Side-chain swaps in an antibody against the RecR Toprim domain

A lone arginine stands out on an otherwise rather acidic patch of loops and helix in the Toprim domain of RecR, a recombination protein from Methylorubrum extorquens. This domain is our target, and the binder is an antibody Fv. Nothing here is measured in a lab: structures and outcomes alike are computed.

Target: TTLVVVEDVSDLWALERSGAVKARYHVLGGVLSALDGVRPEHLTIARLVERAGEPGVKEIILALNATVDGQTTAHYVTESIKPFGLTVTRLAHGVP

Starting design: VH: QVQLVESGGGLVKPGGSLRLSCVSSGFTISDNSMSWVRQAPGGGLEWVANILEYVNFKYYVDSVKGRFTSSRDNTKNSLFLQLNSLRAEDTGIYYCTRDFGKDYNWGQGTLVTVSS VL: DVVLTQSPLSLPVILGQPASISCRSSQSLVNSNGKKYLNWFQQRPGQSPRRLIYKGSNRDSGVPERFSGSGSGTDFTLEISRVEAEDVGIYYCMQILLLPLTFGQGTKVEIK

Computed backbone of the complex, before any changes:
Amino acid sequence: TTLVVVEDVSDLWALERSGAVKARYHVLGGVLSALDGVRPEHLTIARLVERAGEPGVKEIILALNATVDGQTTAHYVTESIKPFGLTVTRLAHGVP
Amino acid sequence: QVQLVESGGGLVKPGGSLRLSCVSSGFTISDNSMSWVRQAPGGGLEWVANILEYVNFKYYVDSVKGRFTSSRDNTKNSLFLQLNSLRAEDTGIYYCTRDFGKDYNWGQGTLVTVSS
Amino acid sequence: DVVLTQSPLSLPVILGQPASISCRSSQSLVNSNGKKYLNWFQQRPGQSPRRLIYKGSNRDSGVPERFSGSGSGTDFTLEISRVEAEDVGIYYCMQILLLPLTFGQGTKVEIK
């Protein structure tokens, strides 16, 4: 199965409304940000790692913004789930 | 008191190599996004490379990709930039910077001159 | 790459008078969260740059109130309400939204 990772609920609604992907979603609750004081423990990354390790999960899609903070978050998540050997794909996100 | 100190600059011929170092005191490098920024003769600033906080993911501007390698050693609270296959246009003052934090910091810079 | 265009590139000023520097971005620097990803730096003669303004309008610690930042979208402005002798130097805008991080060309401020 495919697990689509989004920054917040509004991203989830945008993807659901488009009908483009029928997938399970994981909402991080934000992105890592040194300036805003958002650290890994403030996001649902630990729960994502648990979900990524579940049997049947084959692919993780990172639907995060292409900003510095989004890229930082995407890389952190990718490193955190690396031991599971999943296919990790990034969607290109524009800045609104 | 926060301080960033660069070293390792010098005069080198085209095609040569240098290794720049940046030692941090007053904050932990691994908790911060760190960058190298160079300033050409005449004043223009160019961001060259960074290492993102929490991971060793590195980004380079296209003009140095494949030639420059950034790294950090968290046990020494140090940042490094390996400069290979240097060209005249790489001449400038190289600063290490602490990006995006509450206390945004620049070092004093180290001069790299690439000349035959 | 995001291109930042500063105007003017050379700004002669009179002590005690206001000064204004413009920075125009090739694309919006406002994220979906409403935050503005543009910083302003000052480089005094012989010194390293220092940050003056972050996130469009927030003064960094120790920066005098005469410095202010404004703007949104693609157009940003740094203002000095009353220029002092210590304000000479080169001012740069920098976008921190997208990699590679990019700077404007710089604006040289000097006393007439």

H: and L: mark heavy- and light-chain residues, numbered sequentially along each chain; unprefixed residues belong to the target. Each round makes swaps in the parent, the best design so far. The first parent has no reliable modelled pose.

Round 1. L:S32L/L:Y54N/L:L101F alters CDR-L1, the framework and CDR-L3, where no contacts can yet be assigned. The model suggests that these swaps leave affinity lower than before. The variant also lacks a dependable pose, so the structure offers no explanation, and the parent stays.

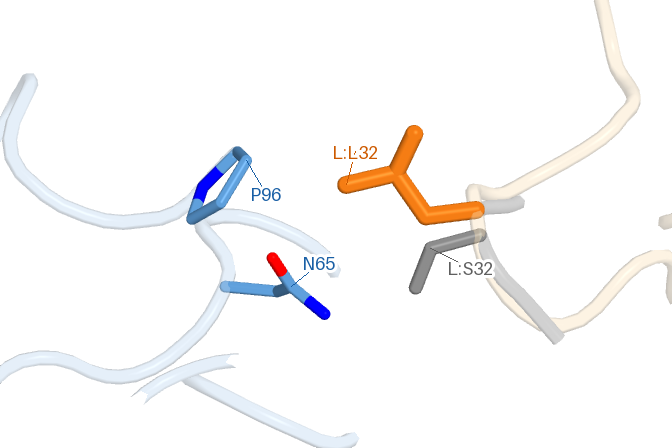
L:S32L near target Asn65 and Pro96, with the old side chain gray, the new one orange and target residues blue. These views use one predicted model apiece and draw its polar contacts as dashes; only those that persist from model to model count as bonds in the text.

Round 2. H:F100N trades an aromatic CDR-H3 residue, with no known partners, for a small amide. Following this swap, the binder is predicted to bind about as strongly as before. Its placement remains uncertain, so we learn little about the position and keep the parent.

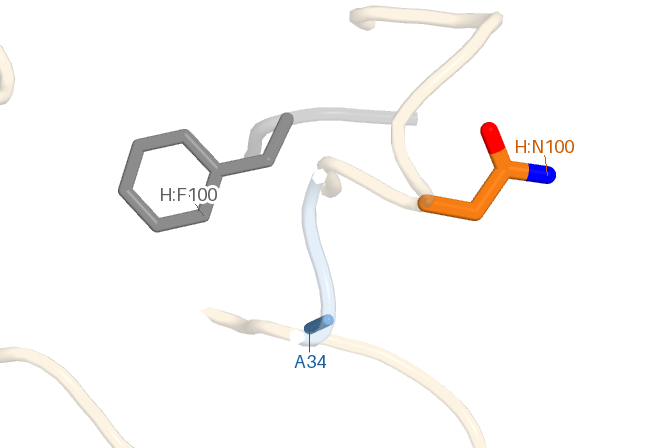
H:F100N near Ala34, with the old binder laid onto the new pose.

Round 3. H:F100K/L:N31H/L:K55H puts a positive charge in CDR-H3 and histidines in CDR-L1 and CDR-L2, again at positions without assignable contacts. Compared with the parent, this binder shows a predicted loss of affinity. No trustworthy pose emerges to say why, and the swaps are dropped.

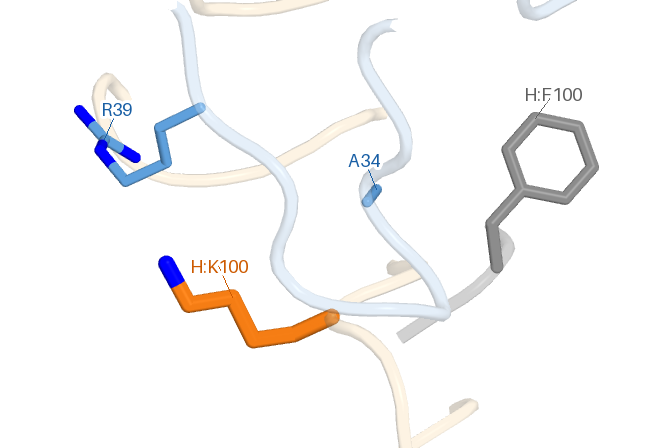
H:F100K near Ala34 and Arg39, with the old binder laid onto the new pose.

Round 4. H:L52M/H:Y54F gives CDR-H2 a more flexible hydrophobic chain and removes a ring hydroxyl; neither old residue has established contacts. The computed outcome for target engagement is an improvement, and this becomes the parent. A credible pose appears, with H:Met52 against Val68 and H:Phe54 among Arg39, Pro40 and Tyr76. A plain ring probably suits the proline, the tyrosine and the arginine's nonpolar stem, though the two swaps share the credit.

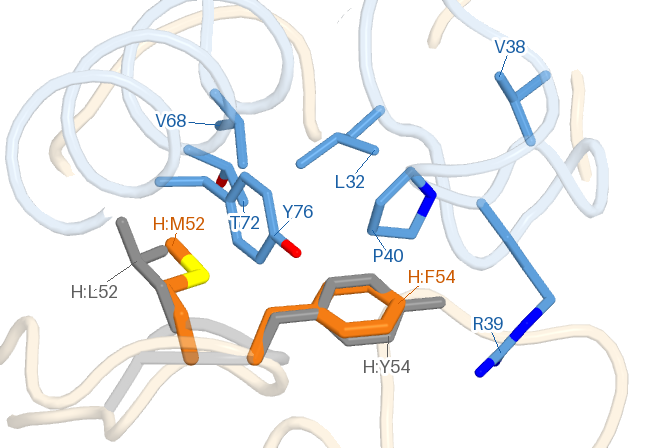
H:Y54F and H:L52M amid Arg39, Pro40, Val68, Thr72 and Tyr76.

Round 5. H:M52I/H:F57L/H:F100Y changes the methionine on Val68, a CDR-H2 ring on His75, and H:Phe100, which touches Val68 and forms a backbone hydrogen bond with Leu35. Swap these in and the binder is expected to bind much like the parent, which stays. H:Ile52 shifts to Thr72, H:Leu57 still meets His75, and H:Tyr100 finds no lasting partner. New packing between L:Ile96 and Leu35 may help offset the lost contacts.

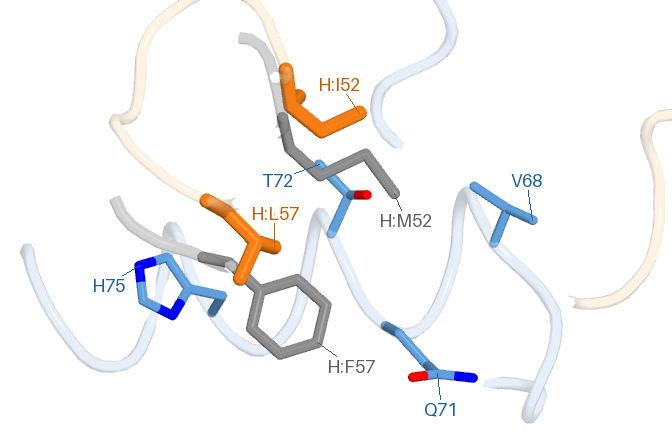
H:F57L and H:M52I beside Val68, Gln71, Thr72 and His75.

Round 6. L:K55M replaces a CDR-L2 lysine that lies against Leu35 and forms a salt bridge with Asp36. The model suggests that this leaves affinity higher than before, so it is carried forward. Methionine keeps the Leu35 contact without the bridge, and L:Lys35 stops packing on Asp36. Meanwhile H:Met52 gains Thr72 and H:Phe57 gains Gln71. Covering a leucine with an uncharged chain may be worth more here than the ion pair.

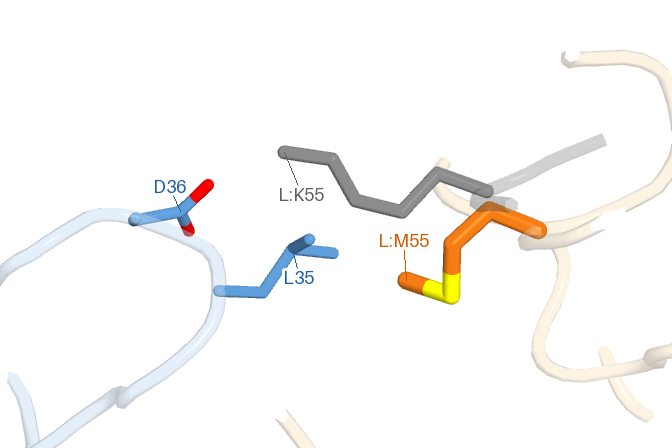
L:K55M beside Leu35 and Asp36.

Round 7. H:D99Q neutralizes a CDR-H3 aspartate that has no consistent contact with the target. Following the swap, the binder is predicted to bind far more strongly and becomes the parent. H:Gln99 rests on Ala34. H:Glu53 now packs on that alanine and hydrogen-bonds to its backbone, and H:Asp31 forms a salt bridge with Arg39, although H:Phe100 leaves Val68. Removing an unpaired negative charge near an acidic surface plausibly lets the surrounding loops settle.

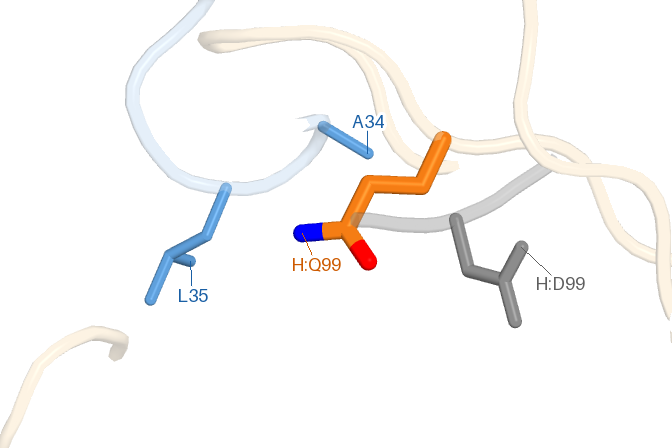
H:D99Q near Ala34 and Leu35, with the old binder laid onto the new pose.

Round 8. H:F57E/L:L97F replaces the ring on Gln71 and His75, along with a CDR-L3 leucine that touches Thr67 and bonds backbone to backbone with Val68. Against the parent, this binder shows essentially no change in predicted affinity and is set aside. H:Glu57 keeps His75, while L:Phe97 retains the leucine's contacts and adds Val95. H:Tyr59 gains hydrogen bonds to Gln71 and His75, but H:Met52 loses Val68. The gains and losses may simply cancel.

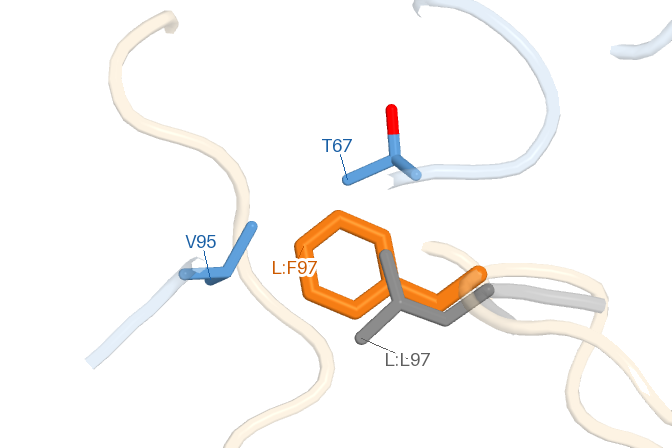
L:L97F beside Thr67 and Val95.

Round 9. H:Q99S/L:Y37K/L:I96A shortens the glutamine on Ala34 and replaces a CDR-L1 tyrosine and a CDR-L3 isoleucine, both on Leu35. The modelled outcome is an improvement, and all three swaps enter the parent. L:Lys37 forms salt bridges with Asp36 and Asp69, while L:Lys35 gives up its bridge to Asp36. H:Ser99 and L:Ala96 only graze the target, and H:Phe100 gains Val38. A lysine between aspartates is an appealing explanation, but the smaller side chains may also ease the fit.

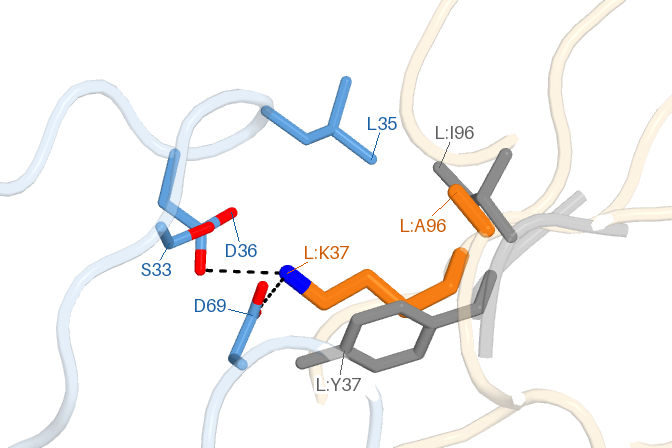
L:Y37K and L:I96A near Ser33, Leu35, Asp36 and Asp69.

Round 10. H:F100T/L:A96Y/L:L98F alters the ring now spread over Ala34, Gly37, Val38 and Arg39, the alanine grazing Leu35 and Val68, and a leucine on Thr67. With these swapped in, the binder ends up far weaker in the prediction, and the parent stands. H:Thr100 only brushes Gly37. L:Phe98 keeps Thr67, and L:Tyr96 packs on Leu35 and hydrogen-bonds to Asp36, but the Arg39 salt bridge and H:Glu53's hydrogen bond disappear. Lost ring coverage, added light-chain bulk or both could be responsible.

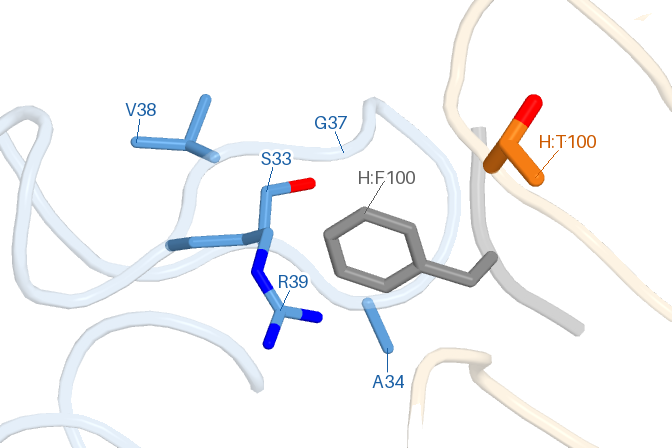
H:F100T beside Ala34, Gly37, Val38 and Arg39.

Round 11. H:F54W enlarges the ring that sits among Arg39, Pro40 and Tyr76. The model suggests that affinity falls, so phenylalanine stays. Tryptophan keeps those partners and also reaches Leu32, yet H:Asp31 loses its bridge to Arg39 and H:Phe100 loses Val38. The larger ring probably disturbs its neighbours, showing how an added contact can come at a net cost.

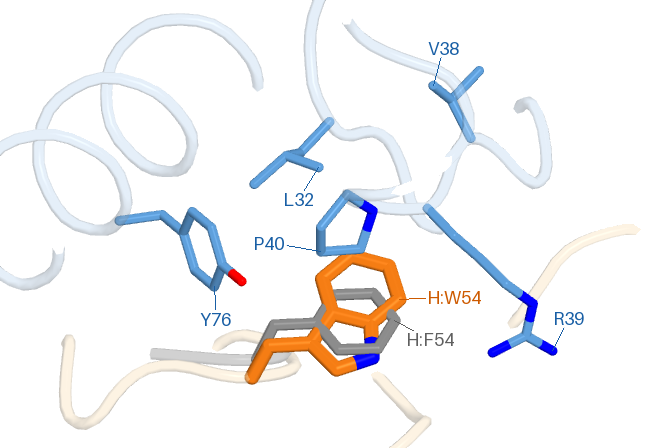
H:F54W amid Leu32, Arg39, Pro40 and Tyr76.

Round 12. H:S99Q/H:F100Y/L:A96I restores earlier side chains at two lightly touching positions, near Ala34 and Leu35, and adds a hydroxyl to the ring on the Ala34–Arg39 loop. Following these swaps, the binder is expected to bind far more weakly, and they are discarded. No reliable pose remains. Each residue was tolerated in an earlier setting, so the combination may crowd the present interface, though no contacts are available to confirm this.

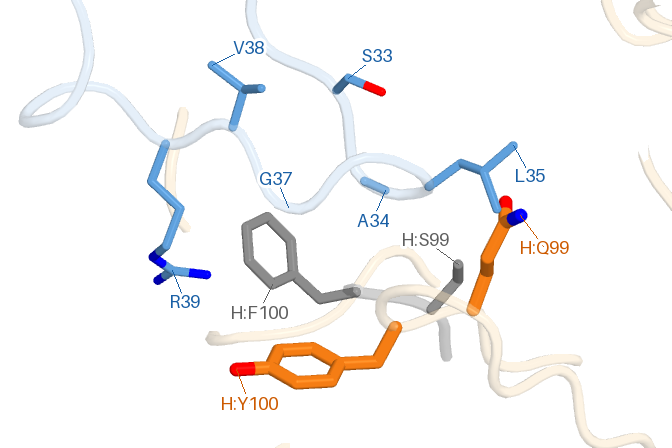
H:F100Y and H:S99Q along the loop from Ser33 to Arg39.

Round 13. H:F54I puts a branched aliphatic chain in place of the ring contacting Arg39, Pro40 and Tyr76. Relative to the parent, this binder shows a large predicted loss of affinity and is not kept. Isoleucine misses Pro40 and scarcely reaches the other two. The Arg39 salt bridge, H:Met52's contact with Val68 and H:Glu53's hydrogen bond all go, although L:Ser32 gains a hydrogen bond to Glu7. Together with tryptophan, this suggests a site fitted to a single flat ring.

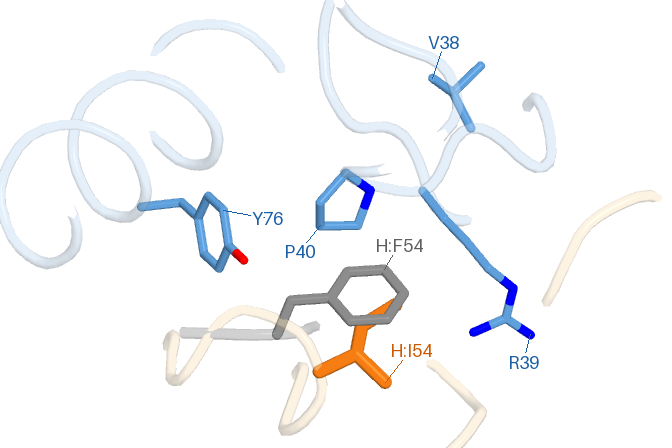
H:F54I near Val38, Arg39, Pro40 and Tyr76.

Round 14. H:F100H/L:L97G makes the ring on the Ala34–Arg39 loop smaller and more polar, and removes the side chain touching Thr67. The computed outcome is a large loss, leaving the parent in place. The model can no longer seat the antibody with confidence. Weakening two separate hydrophobic contacts is a plausible cause, but their shares cannot be separated.

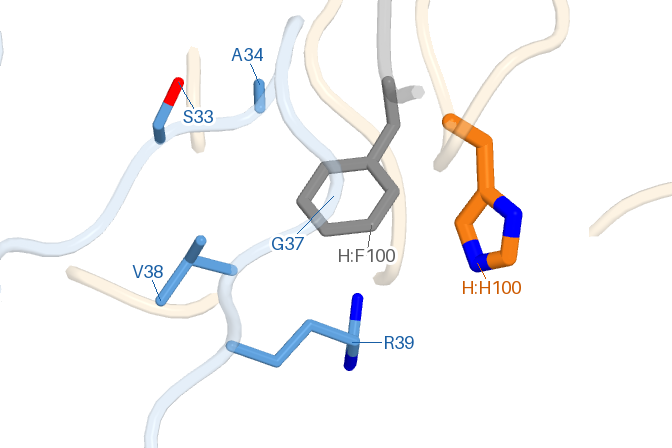
H:F100H by Ala34, Gly37, Val38 and Arg39.

Round 15. L:K35L replaces a CDR-L1 lysine that now only skims Asp36. Swap in leucine and the binder is predicted to bind about like the parent, which is retained. The new residue is just as marginal at Asp36. With L:Lys37 already pairing with that aspartate, this second charge appears dispensable.

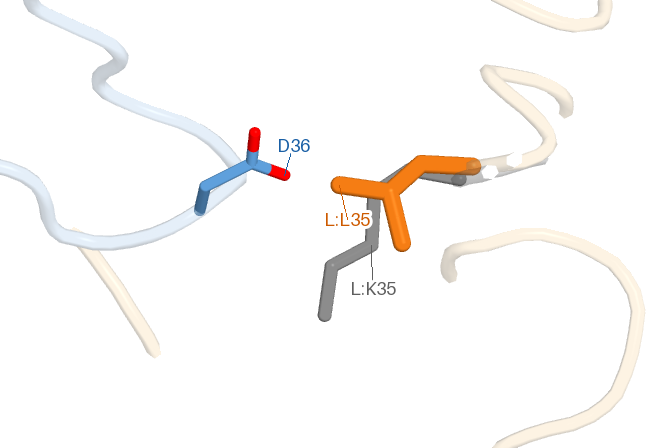
L:K35L near Asp36.

Round 16. H:F100Y/H:G101Y/L:L97G changes the ring on the target loop, the adjacent glycine whose backbone bonds to Ala34, and the leucine at Thr67 and Val68. The model suggests that affinity ends up far lower, so the swaps are dropped. The backbone bonds to Ala34 and Val68 survive, and H:Tyr101 adds packing on Asp36 and Gly37. However, H:Tyr100 loses Ala34 and Val38, and L:Gly97 loses Thr67. Backbone bonds apparently cannot make up for the altered side-chain fit.

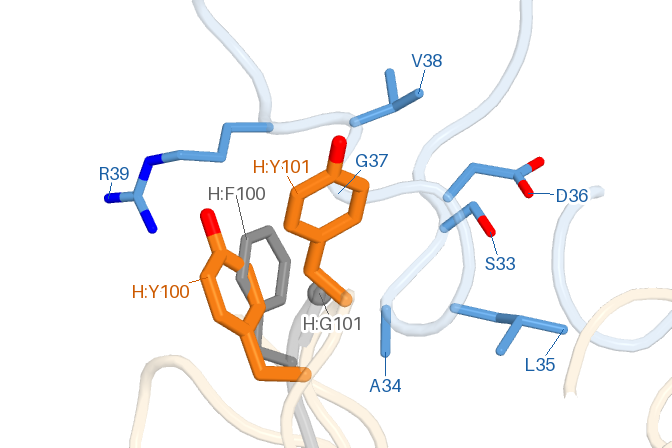
H:F100Y and H:G101Y along the loop from Ser33 to Arg39.

Round 17. H:V55P/H:S99G replaces a CDR-H2 valine lying on His75 and Tyr76 and the serine grazing Ala34. Following these swaps, the binder is predicted to bind far more weakly, and the parent stays. The pose becomes unreliable. Proline restricts a backbone and glycine loosens one, so either could reshape its loop.

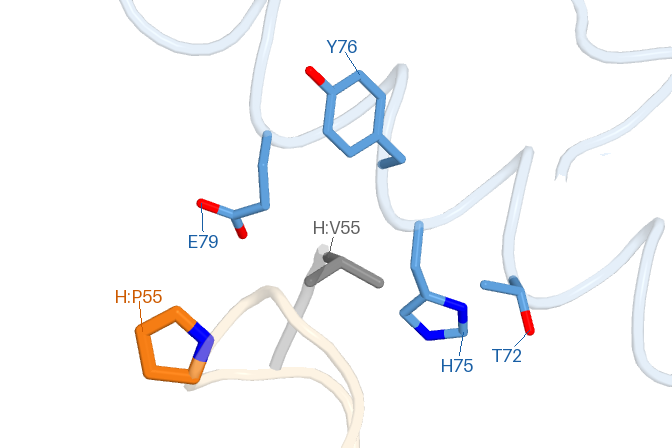
H:V55P near Thr72, His75, Tyr76 and Glu79, with the variant laid onto the earlier design's pose.

The best design overall comes from round 9 and carries H:L52M/H:Y54F/H:D99S/L:Y37K/L:K55M/L:I96A. It has a confidently modelled interface and is predicted to bind far better than the start.

Final design: VH: QVQLVESGGGLVKPGGSLRLSCVSSGFTISDNSMSWVRQAPGGGLEWVANIMEFVNFKYYVDSVKGRFTSSRDNTKNSLFLQLNSLRAEDTGIYYCTRSFGKDYNWGQGTLVTVSS VL: DVVLTQSPLSLPVILGQPASISCRSSQSLVNSNGKKKLNWFQQRPGQSPRRLIYMGSNRDSGVPERFSGSGSGTDFTLEISRVEAEDVGIYYCMQALLLPLTFGQGTKVEIK

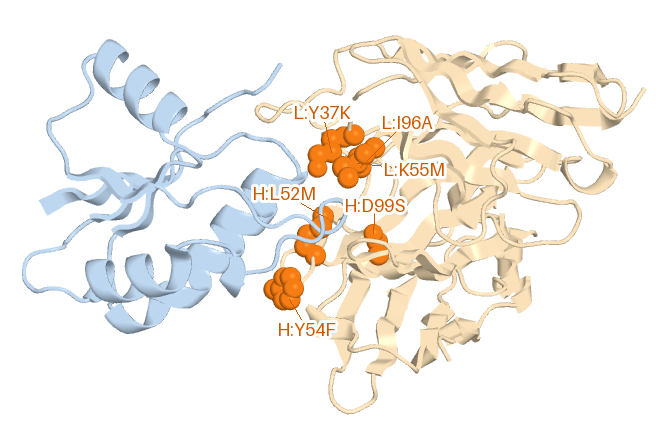
The whole final complex, with the target pale blue, the binder pale orange and side chains that differ from the start as orange spheres.

For this target, the predictions favor a binder that holds both the Ala34–Arg39 loop and the stretch from Thr67 to Tyr76. The clearest preference is phenylalanine at H:54, against Arg39, Pro40 and Tyr76. Phenylalanine at H:100 covers the loop, though the evidence for keeping it comes from combined swaps. Hydrophobic residues at H:52, H:55, H:57 and L:97 to L:99 line the second stretch, while L:Met55 and L:Tyr54 cover Leu35. H:Gly101 and H:Glu53 hydrogen-bond to the backbone of Ala34, and L:Leu97 to that of Val68.

Charges are favored where they have partners: lysine at L:37 for Asp36 and Asp69, and aspartate at H:31 for Arg39. H:99 does well with a neutral polar residue, and L:96 is best left small in this setting. The predictions argue against an acid at H:99, lysine at L:55, and a larger ring or branched chain at H:54. They also disfavor combinations that replace H:Phe100 while stripping L:Leu97 or enlarging L:Ala96, or that put proline at H:55 alongside glycine at H:99.